Tuning a minibinder against a phosphate-binding protein

A phenylalanine sits near the end of a helix on the target, its aromatic ring within reach of a partner. The target is the phosphate ABC transporter substrate-binding protein of Noviherbaspirillum saxi, possibly just one domain of it, and the partner is a helical minibinder of 63 residues. All structures here are models, and every verdict on binding is a prediction drawn from them, not a measurement.

Target sequence: MFVGGWIIAAGLMPAACSGAAEIAVIVSSKSPVSSITPNQVADIFLARIATFPTGARAVPIDQPEGSPVRDEFYEKTARKSVTQLRAYWLNLIFTGKGEPPVVAADGEAVKRAVVNNPNAVGYIRTDLLDDSVKMLLLLP

Starting binder: SMLAKVLQAILDNRDKIPKRQVKLLIKYLKIIVANSDDELAKYVLKKAQEELAIMDAAGVPDN

Backbone model:
Amino acid sequence: MFVGGWIIAAGLMPAACSGAAEIAVIVSSKSPVSSITPNQVADIFLARIATFPTGARAVPIDQPEGSPVRDEFYEKTARKSVTQLRAYWLNLIFTGKGEPPVVAADGEAVKRAVVNNPNAVGYIRTDLLDDSVKMLLLLP
Amino acid sequence: SMLAKVLQAILDNRDKIPKRQVKLLIKYLKIIVANSDDELAKYVLKKAQEELAIMDAAGVPDN
């Protein structure tokens, strides 16, 4: 007589939580850009280059300082902390060599800015991703 | 410190920094001050605002 017919609840997946914040780099669905690398994204957002790989003008849309998604974005694309990013922008502004990107209020505002400008590029958490925009790059 | 370099430039090069760059510095320094307790950033912001006021009073163009 066996009593061993128990169903094991195998809902244990605690190790899958290591990737806390996935970020999508997004453009207009009307943009001809189809792919981009993290380094190319960093170059656009740091004002090192003014164009997508296609040669089209790029308009970066940033998120506010103090936002966790912003901190992770610059760490993943440029390996820059908040302190390093502040020093970078102070130097560029002070020397007249560039200025920071325009800032949208939040991820929903980034989506609206991207929808309304085929040259815009932004970043959002993947939970905000929908059919209104095109994802170029996933930052895991 | 990049803040110290910016401060020195404001103090030493008052007639060499375009007004537009001073305005951009003030805008960005306000963001730093709002998101940190950096006392040097507060001091540099104050000095940049004083410089802009001098430029405004002298009729310096934005460029």

That phenylalanine is the target's Phe94, on a helix that also carries Arg86, Leu90 and Ile93. The binder's first and second helices lie against this stretch. Mutations are always in the binder, and each mutant is built from and compared with the incumbent, the best design so far.

Problem: What does Leu3Met, in the first helix, do to the starting design?

Solution: Predicted affinity stays about level. Methionine touches the target's Leu90 just as leucine did, and the binder's Met2 picks up Phe94. One greasy side chain seems able to stand in for the other here. The starting design remains the incumbent.

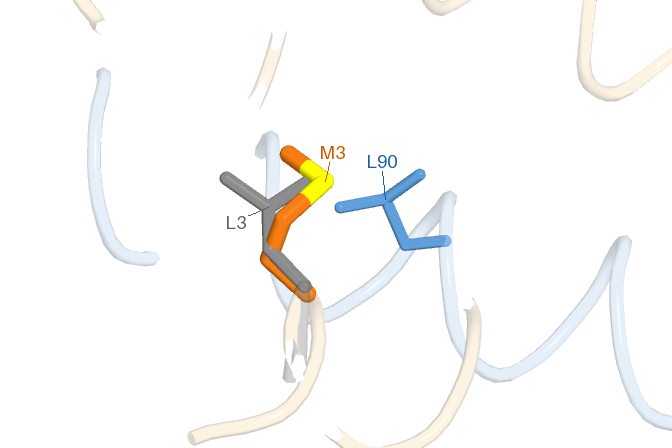
Leu3Met beside the target's Leu90, with the old side chain gray, the new one orange and target residues blue. Dashes in these pictures mark polar contacts in a single prediction; the discussion ignores those that don't recur across predictions.

Problem: How does Ala9Lys, further along that helix, fare?

Solution: It is predicted to boost binding, and it is carried forward. Both residues touch the target's Phe94, but lysine's long hydrocarbon stem may cover more of the ring while its charge stays in water. The binder's Met2 also reaches Phe94, though that contact brought no benefit in the previous mutant.

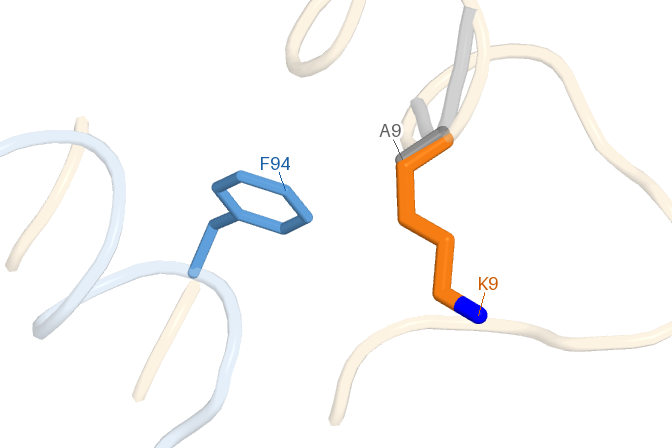
Ala9Lys with the target's Phe94.

Problem: With Lys9 in place, what does Leu3Met do?

Solution: Now it underperforms in silico. Position 3 still meets the target's Leu90, but the binder's Leu29 loses Leu90, and its Asn35 loses a backbone hydrogen bond to Arg86. The cost seems to fall on the second helix, away from the mutation.

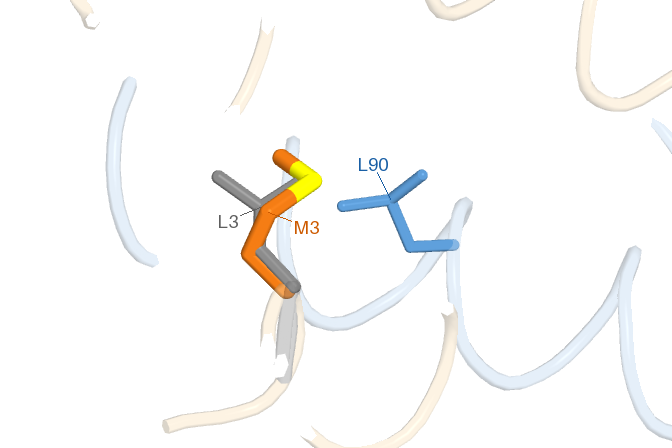
Leu3Met with the target's Leu90.

Problem: What follows from Val6Ala in the first helix?

Solution: Predicted affinity decreases sharply. Valine rested against the target's Phe94, which alanine only grazes. The binder also loses the contacts of Met2 with Phe94 and Leu25 with Ile93, along with Asn35's hydrogen bond to Arg86. Removing valine's branches probably leaves a gap that loosens the surrounding hydrophobic cluster.

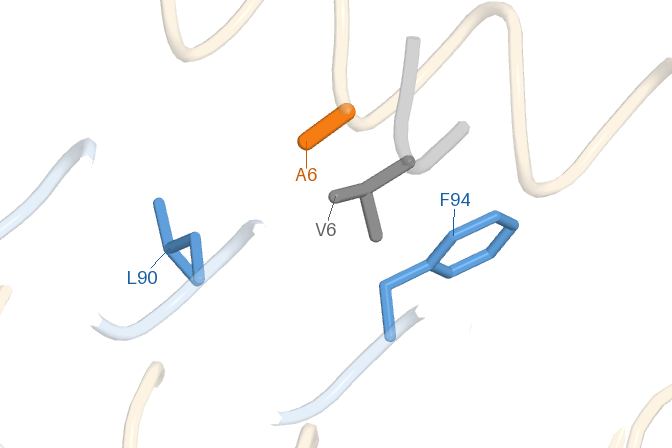
Val6Ala with the target's Leu90 and Phe94.

Problem: And Lys5Arg, one residue away?

Solution: The mutant ties with the incumbent in silico and is not kept. Lysine only brushed the target's Phe94, and arginine makes no lasting contact. A swap that preserves charge at the fringe of the interface apparently has little to act on.

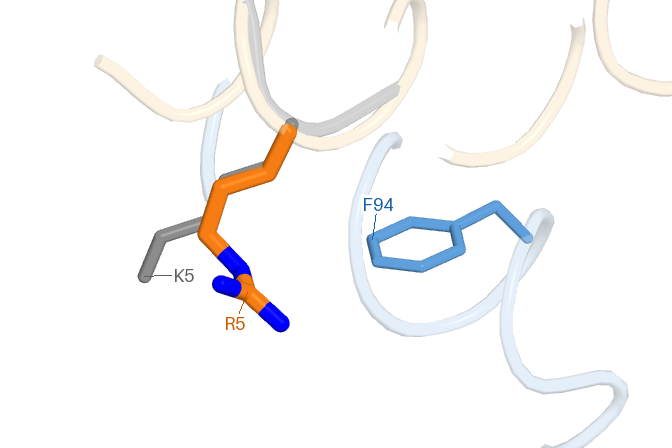
Lys5Arg with the target's Phe94.

Problem: What happens with Met2Ser/Ile32Pro, one mutation in each contacting helix?

Solution: The pair is predicted to strengthen binding and becomes the incumbent. Met2 lay against the target's Ala87, Leu90, Asn91 and Phe94, whereas serine just skims Ala87. Ile32 touched Arg86 and Leu90, and proline holds neither.

The binder also shifts on the target. Its Leu3 moves from Leu90 to Thr83, Arg86 and Ala87, its Val6 leaves Phe94, and its Asn35 leaves Glu65. The new seating may explain the gain, but this mutant alone cannot say which mutation is responsible.

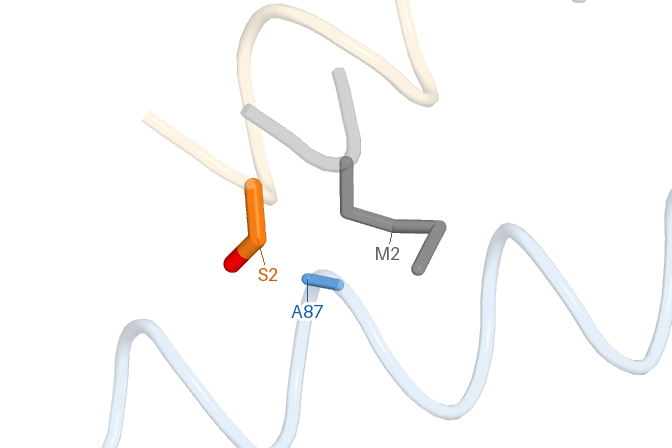
Met2Ser with the target's Ala87, the old binder laid onto the new pose.

Problem: How does Tyr28Trp/Ile31Asp, in the second helix, compare?

Solution: It is predicted to diminish binding greatly. Tryptophan keeps tyrosine's contacts with the target's Trp89, Leu90, Ile93 and Pro100 but loses Arg86, as does the binder's Val33. Aspartate gives up isoleucine's contact with the target's Glu65, perhaps because like charges repel. Either mutation, or both, could be at fault.

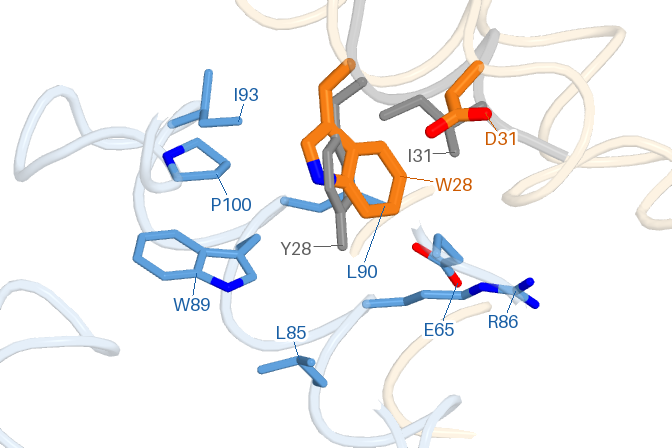
Tyr28Trp/Ile31Asp amid target residues including Glu65, Arg86, Trp89 and Leu90.

Problem: What does Leu3Met do in the shifted pose?

Solution: Predicted affinity decreases. Methionine retains the target's Thr83, Arg86 and Ala87 and adds Leu90, but the binder's Leu7 loses Leu90. The longer side chain may simply displace a neighbor, so a new contact need not be a net gain.

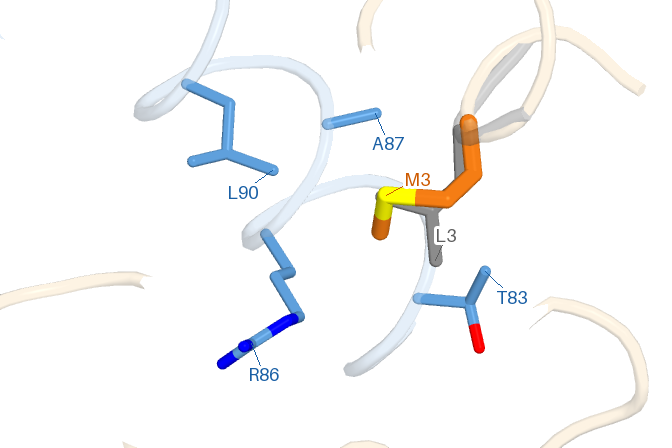
Leu3Met with the target's Thr83, Arg86, Ala87 and Leu90.

Problem: What is the effect of Gln21Glu, early in the second helix?

Solution: This mutant underperforms badly in silico. Glutamine hydrogen-bonded to the backbone of the target's Ile93 and Phe94 and leaned on Gly96; glutamate makes only glancing contact with Ile93 and Gly96. The end of a helix exposes carbonyl oxygens, to which glutamine's amide can donate hydrogen bonds. Glutamate has a similar shape but is negative and cannot donate, which likely explains the loss.

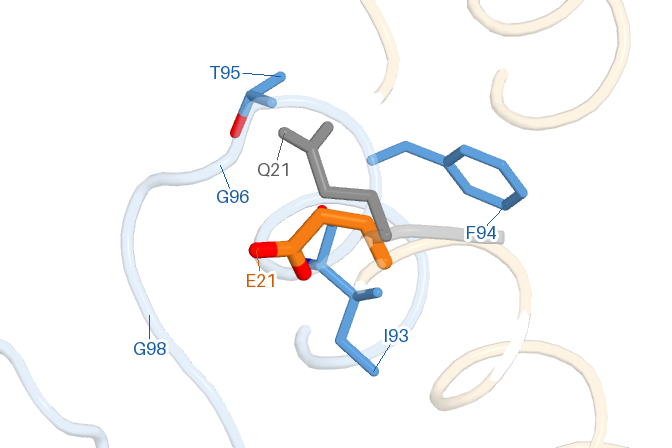
Gln21Glu with the target's Ile93, Phe94, Thr95 and Gly96.

Problem: Where does Lys9Gly leave the design?

Solution: It is predicted to weaken binding. Lysine lay against the target's Phe94, and glycine hardly reaches it. This fits the idea that covering the ring helps, although glycine may also make the first helix less stable.

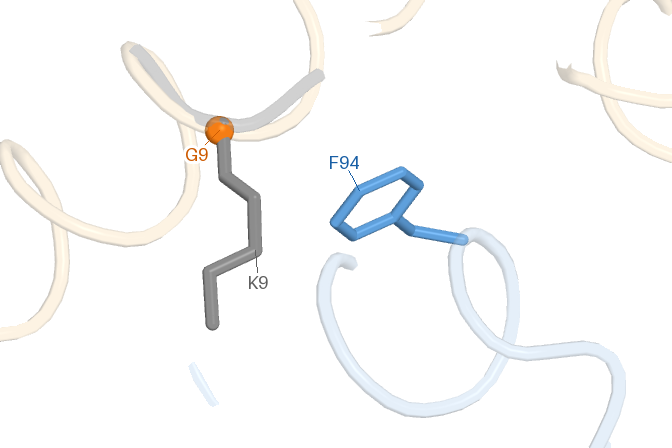
Lys9Gly with the target's Phe94.

Problem: What about Leu24Ile in the second helix?

Solution: Predicted affinity is essentially unchanged, so the incumbent stays. Both isomers touch the target's Ile93 and Glu99, suggesting that the position of the branch matters little. The binder's Gln21 loses its hydrogen bond to Ile93 at no evident cost, but keeps the one to Phe94.

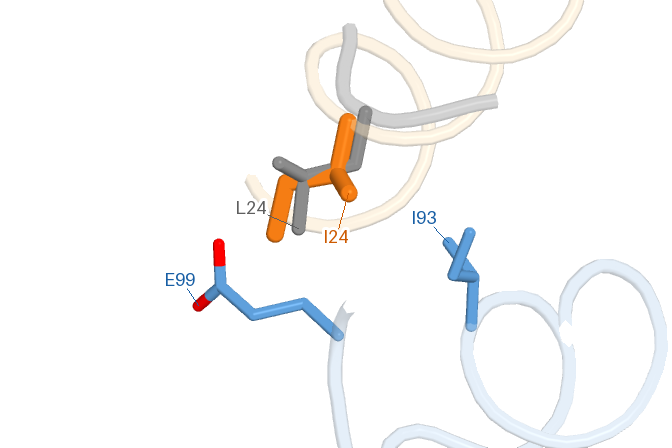
Leu24Ile with the target's Ile93 and Glu99.

Problem: How does Tyr28Val fare?

Solution: It performs about as well as the incumbent in silico and is not adopted. Tyrosine spanned the target's Arg86, Trp89, Leu90, Ile93 and Pro100, while valine keeps only Leu90. Elsewhere, the binder's Val6 gains Ala87 and its Val33 gains Val82, while Leu3 loses Arg86, Leu7 loses Leu90 and Gln21 loses Gly96. The contacts do not explain why so much loss costs so little.

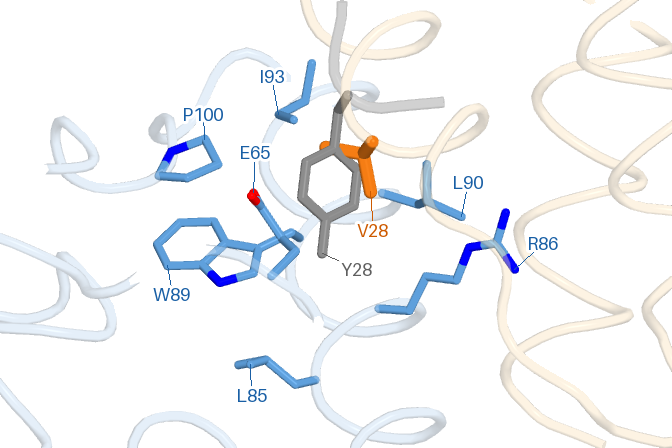
Tyr28Val amid target residues including Arg86, Trp89, Leu90 and Ile93.

Problem: What does Tyr28Trp do by itself?

Solution: It is predicted to diminish binding. Tryptophan keeps the target's Arg86, Trp89, Ile93 and Pro100, but both it and the binder's Leu7 lose Leu90. A new backbone hydrogen bond from the binder's Pro32 to Arg86 does not compensate. Since valine is tolerated, excess bulk is a plausible cause. The decline is smaller than with Tyr28Trp/Ile31Asp, suggesting that the aspartate added its own penalty.

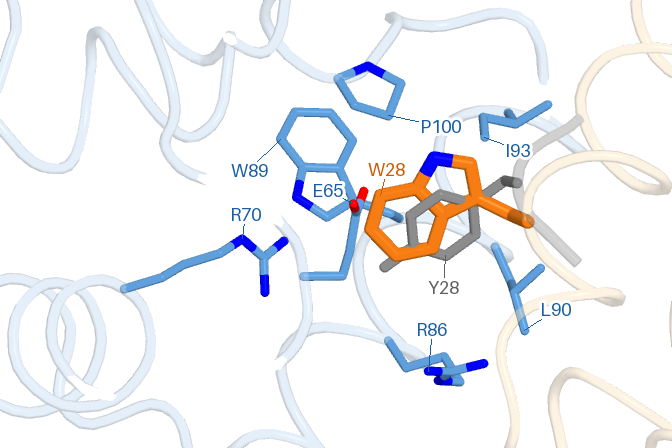
Tyr28Trp amid target residues including Arg86, Trp89, Leu90 and Pro100.

Problem: And Tyr28Phe?

Solution: Predicted affinity holds steady, and tyrosine stays. Phenylalanine preserves all of tyrosine's contacts and adds a backbone hydrogen bond to the target's Arg86. The hydroxyl appears dispensable, and both tolerated replacements keep touching Leu90.

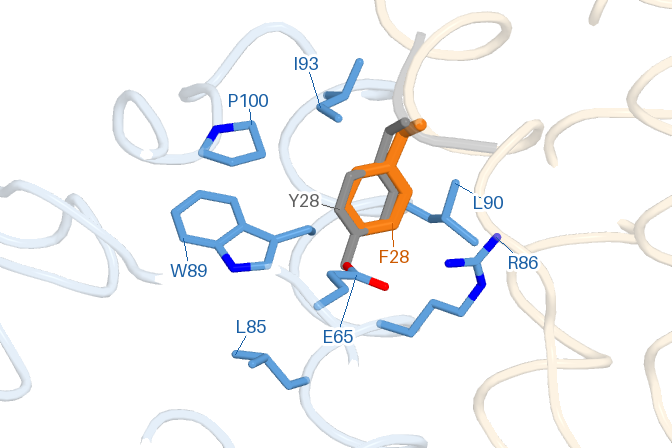
Tyr28Phe amid target residues including Arg86, Trp89, Leu90 and Ile93.

Problem: What comes of Val6Tyr?

Solution: A large drop in affinity is predicted. In the shifted pose, valine sits against the target's Leu90 and Asn91, and tyrosine retains only Asn91. The ring is probably too big for the space. Taken with the alanine result in the earlier pose, this suggests that position 6 needs a close match in size.

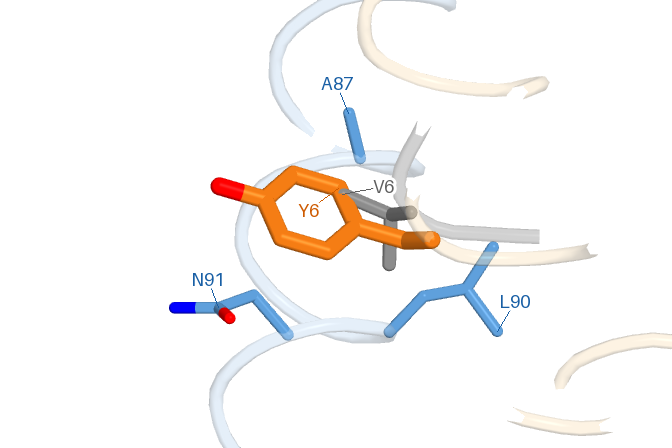
Val6Tyr with the target's Ala87, Leu90 and Asn91.

Problem: What happens with Pro32Ile, which restores the starting residue?

Solution: Predicted affinity increases, and the mutation is kept. Proline had no stable contact, whereas isoleucine rests on the target's Arg86 and Leu90. The binder's Asn35 regains its backbone hydrogen bond to Arg86, while Val33 lets go of that residue. Isoleucine also restores a backbone NH, which probably steadies the helix. The earlier gain from Met2Ser/Ile32Pro therefore appears to belong to the serine.

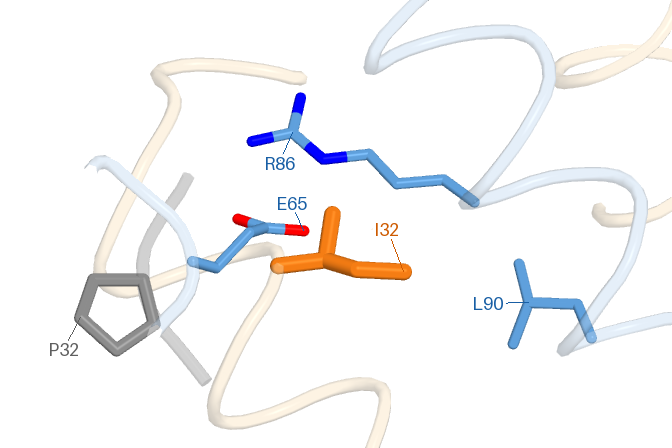
Pro32Ile with the target's Glu65, Arg86 and Leu90, the old binder laid onto the new pose.

Problem: How does Gln21Trp/Tyr28Glu, in the second helix, compare?

Solution: It is predicted to weaken binding severely, and the model cannot place the binder reliably, so no new contacts can be read. The pair removes the amide that bonded to the target's Phe94 backbone and puts a charge where tyrosine met Trp89, Leu90 and Ile93. Either could be damaging, and their shares cannot be separated.

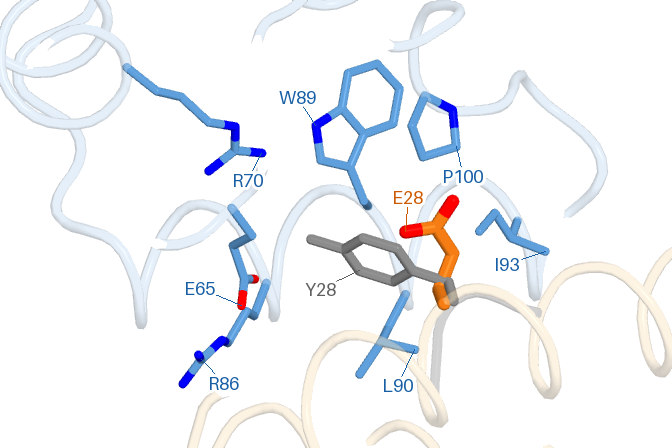
Tyr28Glu, laid onto the earlier design's pose, amid target residues including Arg86, Trp89, Leu90 and Ile93.

The best design overall is the starting binder with Met2Ser/Ala9Lys. It far outperforms the start in silico, and its interface is predicted with confidence.

Final binder: SSLAKVLQKILDNRDKIPKRQVKLLIKYLKIIVANSDDELAKYVLKKAQEELAIMDAAGVPDN

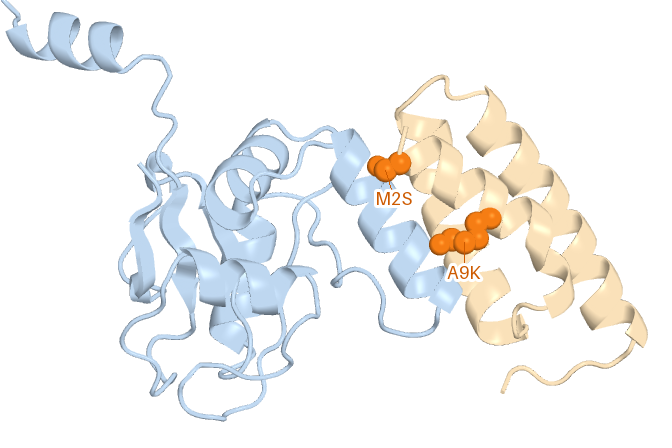
The final complex, with the target pale blue, the binder pale orange and the side chains that differ from the start as orange spheres.

On this target, the predictions favor hydrophobic cover for Leu90, Ile93 and Phe94, edged with hydrogen bonds. The binder's Val6, Leu7, Ile10, Leu25, Tyr28, Leu29 and Ile32 surround Leu90. Its Lys9, Ile10, Asn13, Ile17 and Leu25 meet Phe94, with Lys9 also hydrogen-bonding to Asn91. Gln21 bonds to the Phe94 backbone at one end of the site, and the backbone of Asn35 bonds to Arg86 at the other. Several of these positions were never varied, so their roles rest on the modeled contacts alone.

The favored choices are a small serine at binder position 2, leucine at 3, a compact valine at 6, a long lysine at 9, a hydrogen-bond donor such as glutamine at 21, and isoleucine at 31 and 32. Position 24 accepts leucine or isoleucine, and 28 accepts tyrosine, phenylalanine or valine. The predictions argue against shrinking or enlarging Val6, and against methionine at 3, glycine at 9, tryptophan at 28 and proline at 32. They also disfavor an acidic side chain at 21, facing the end of the target's helix, and probably at 31, beside the target's Glu65.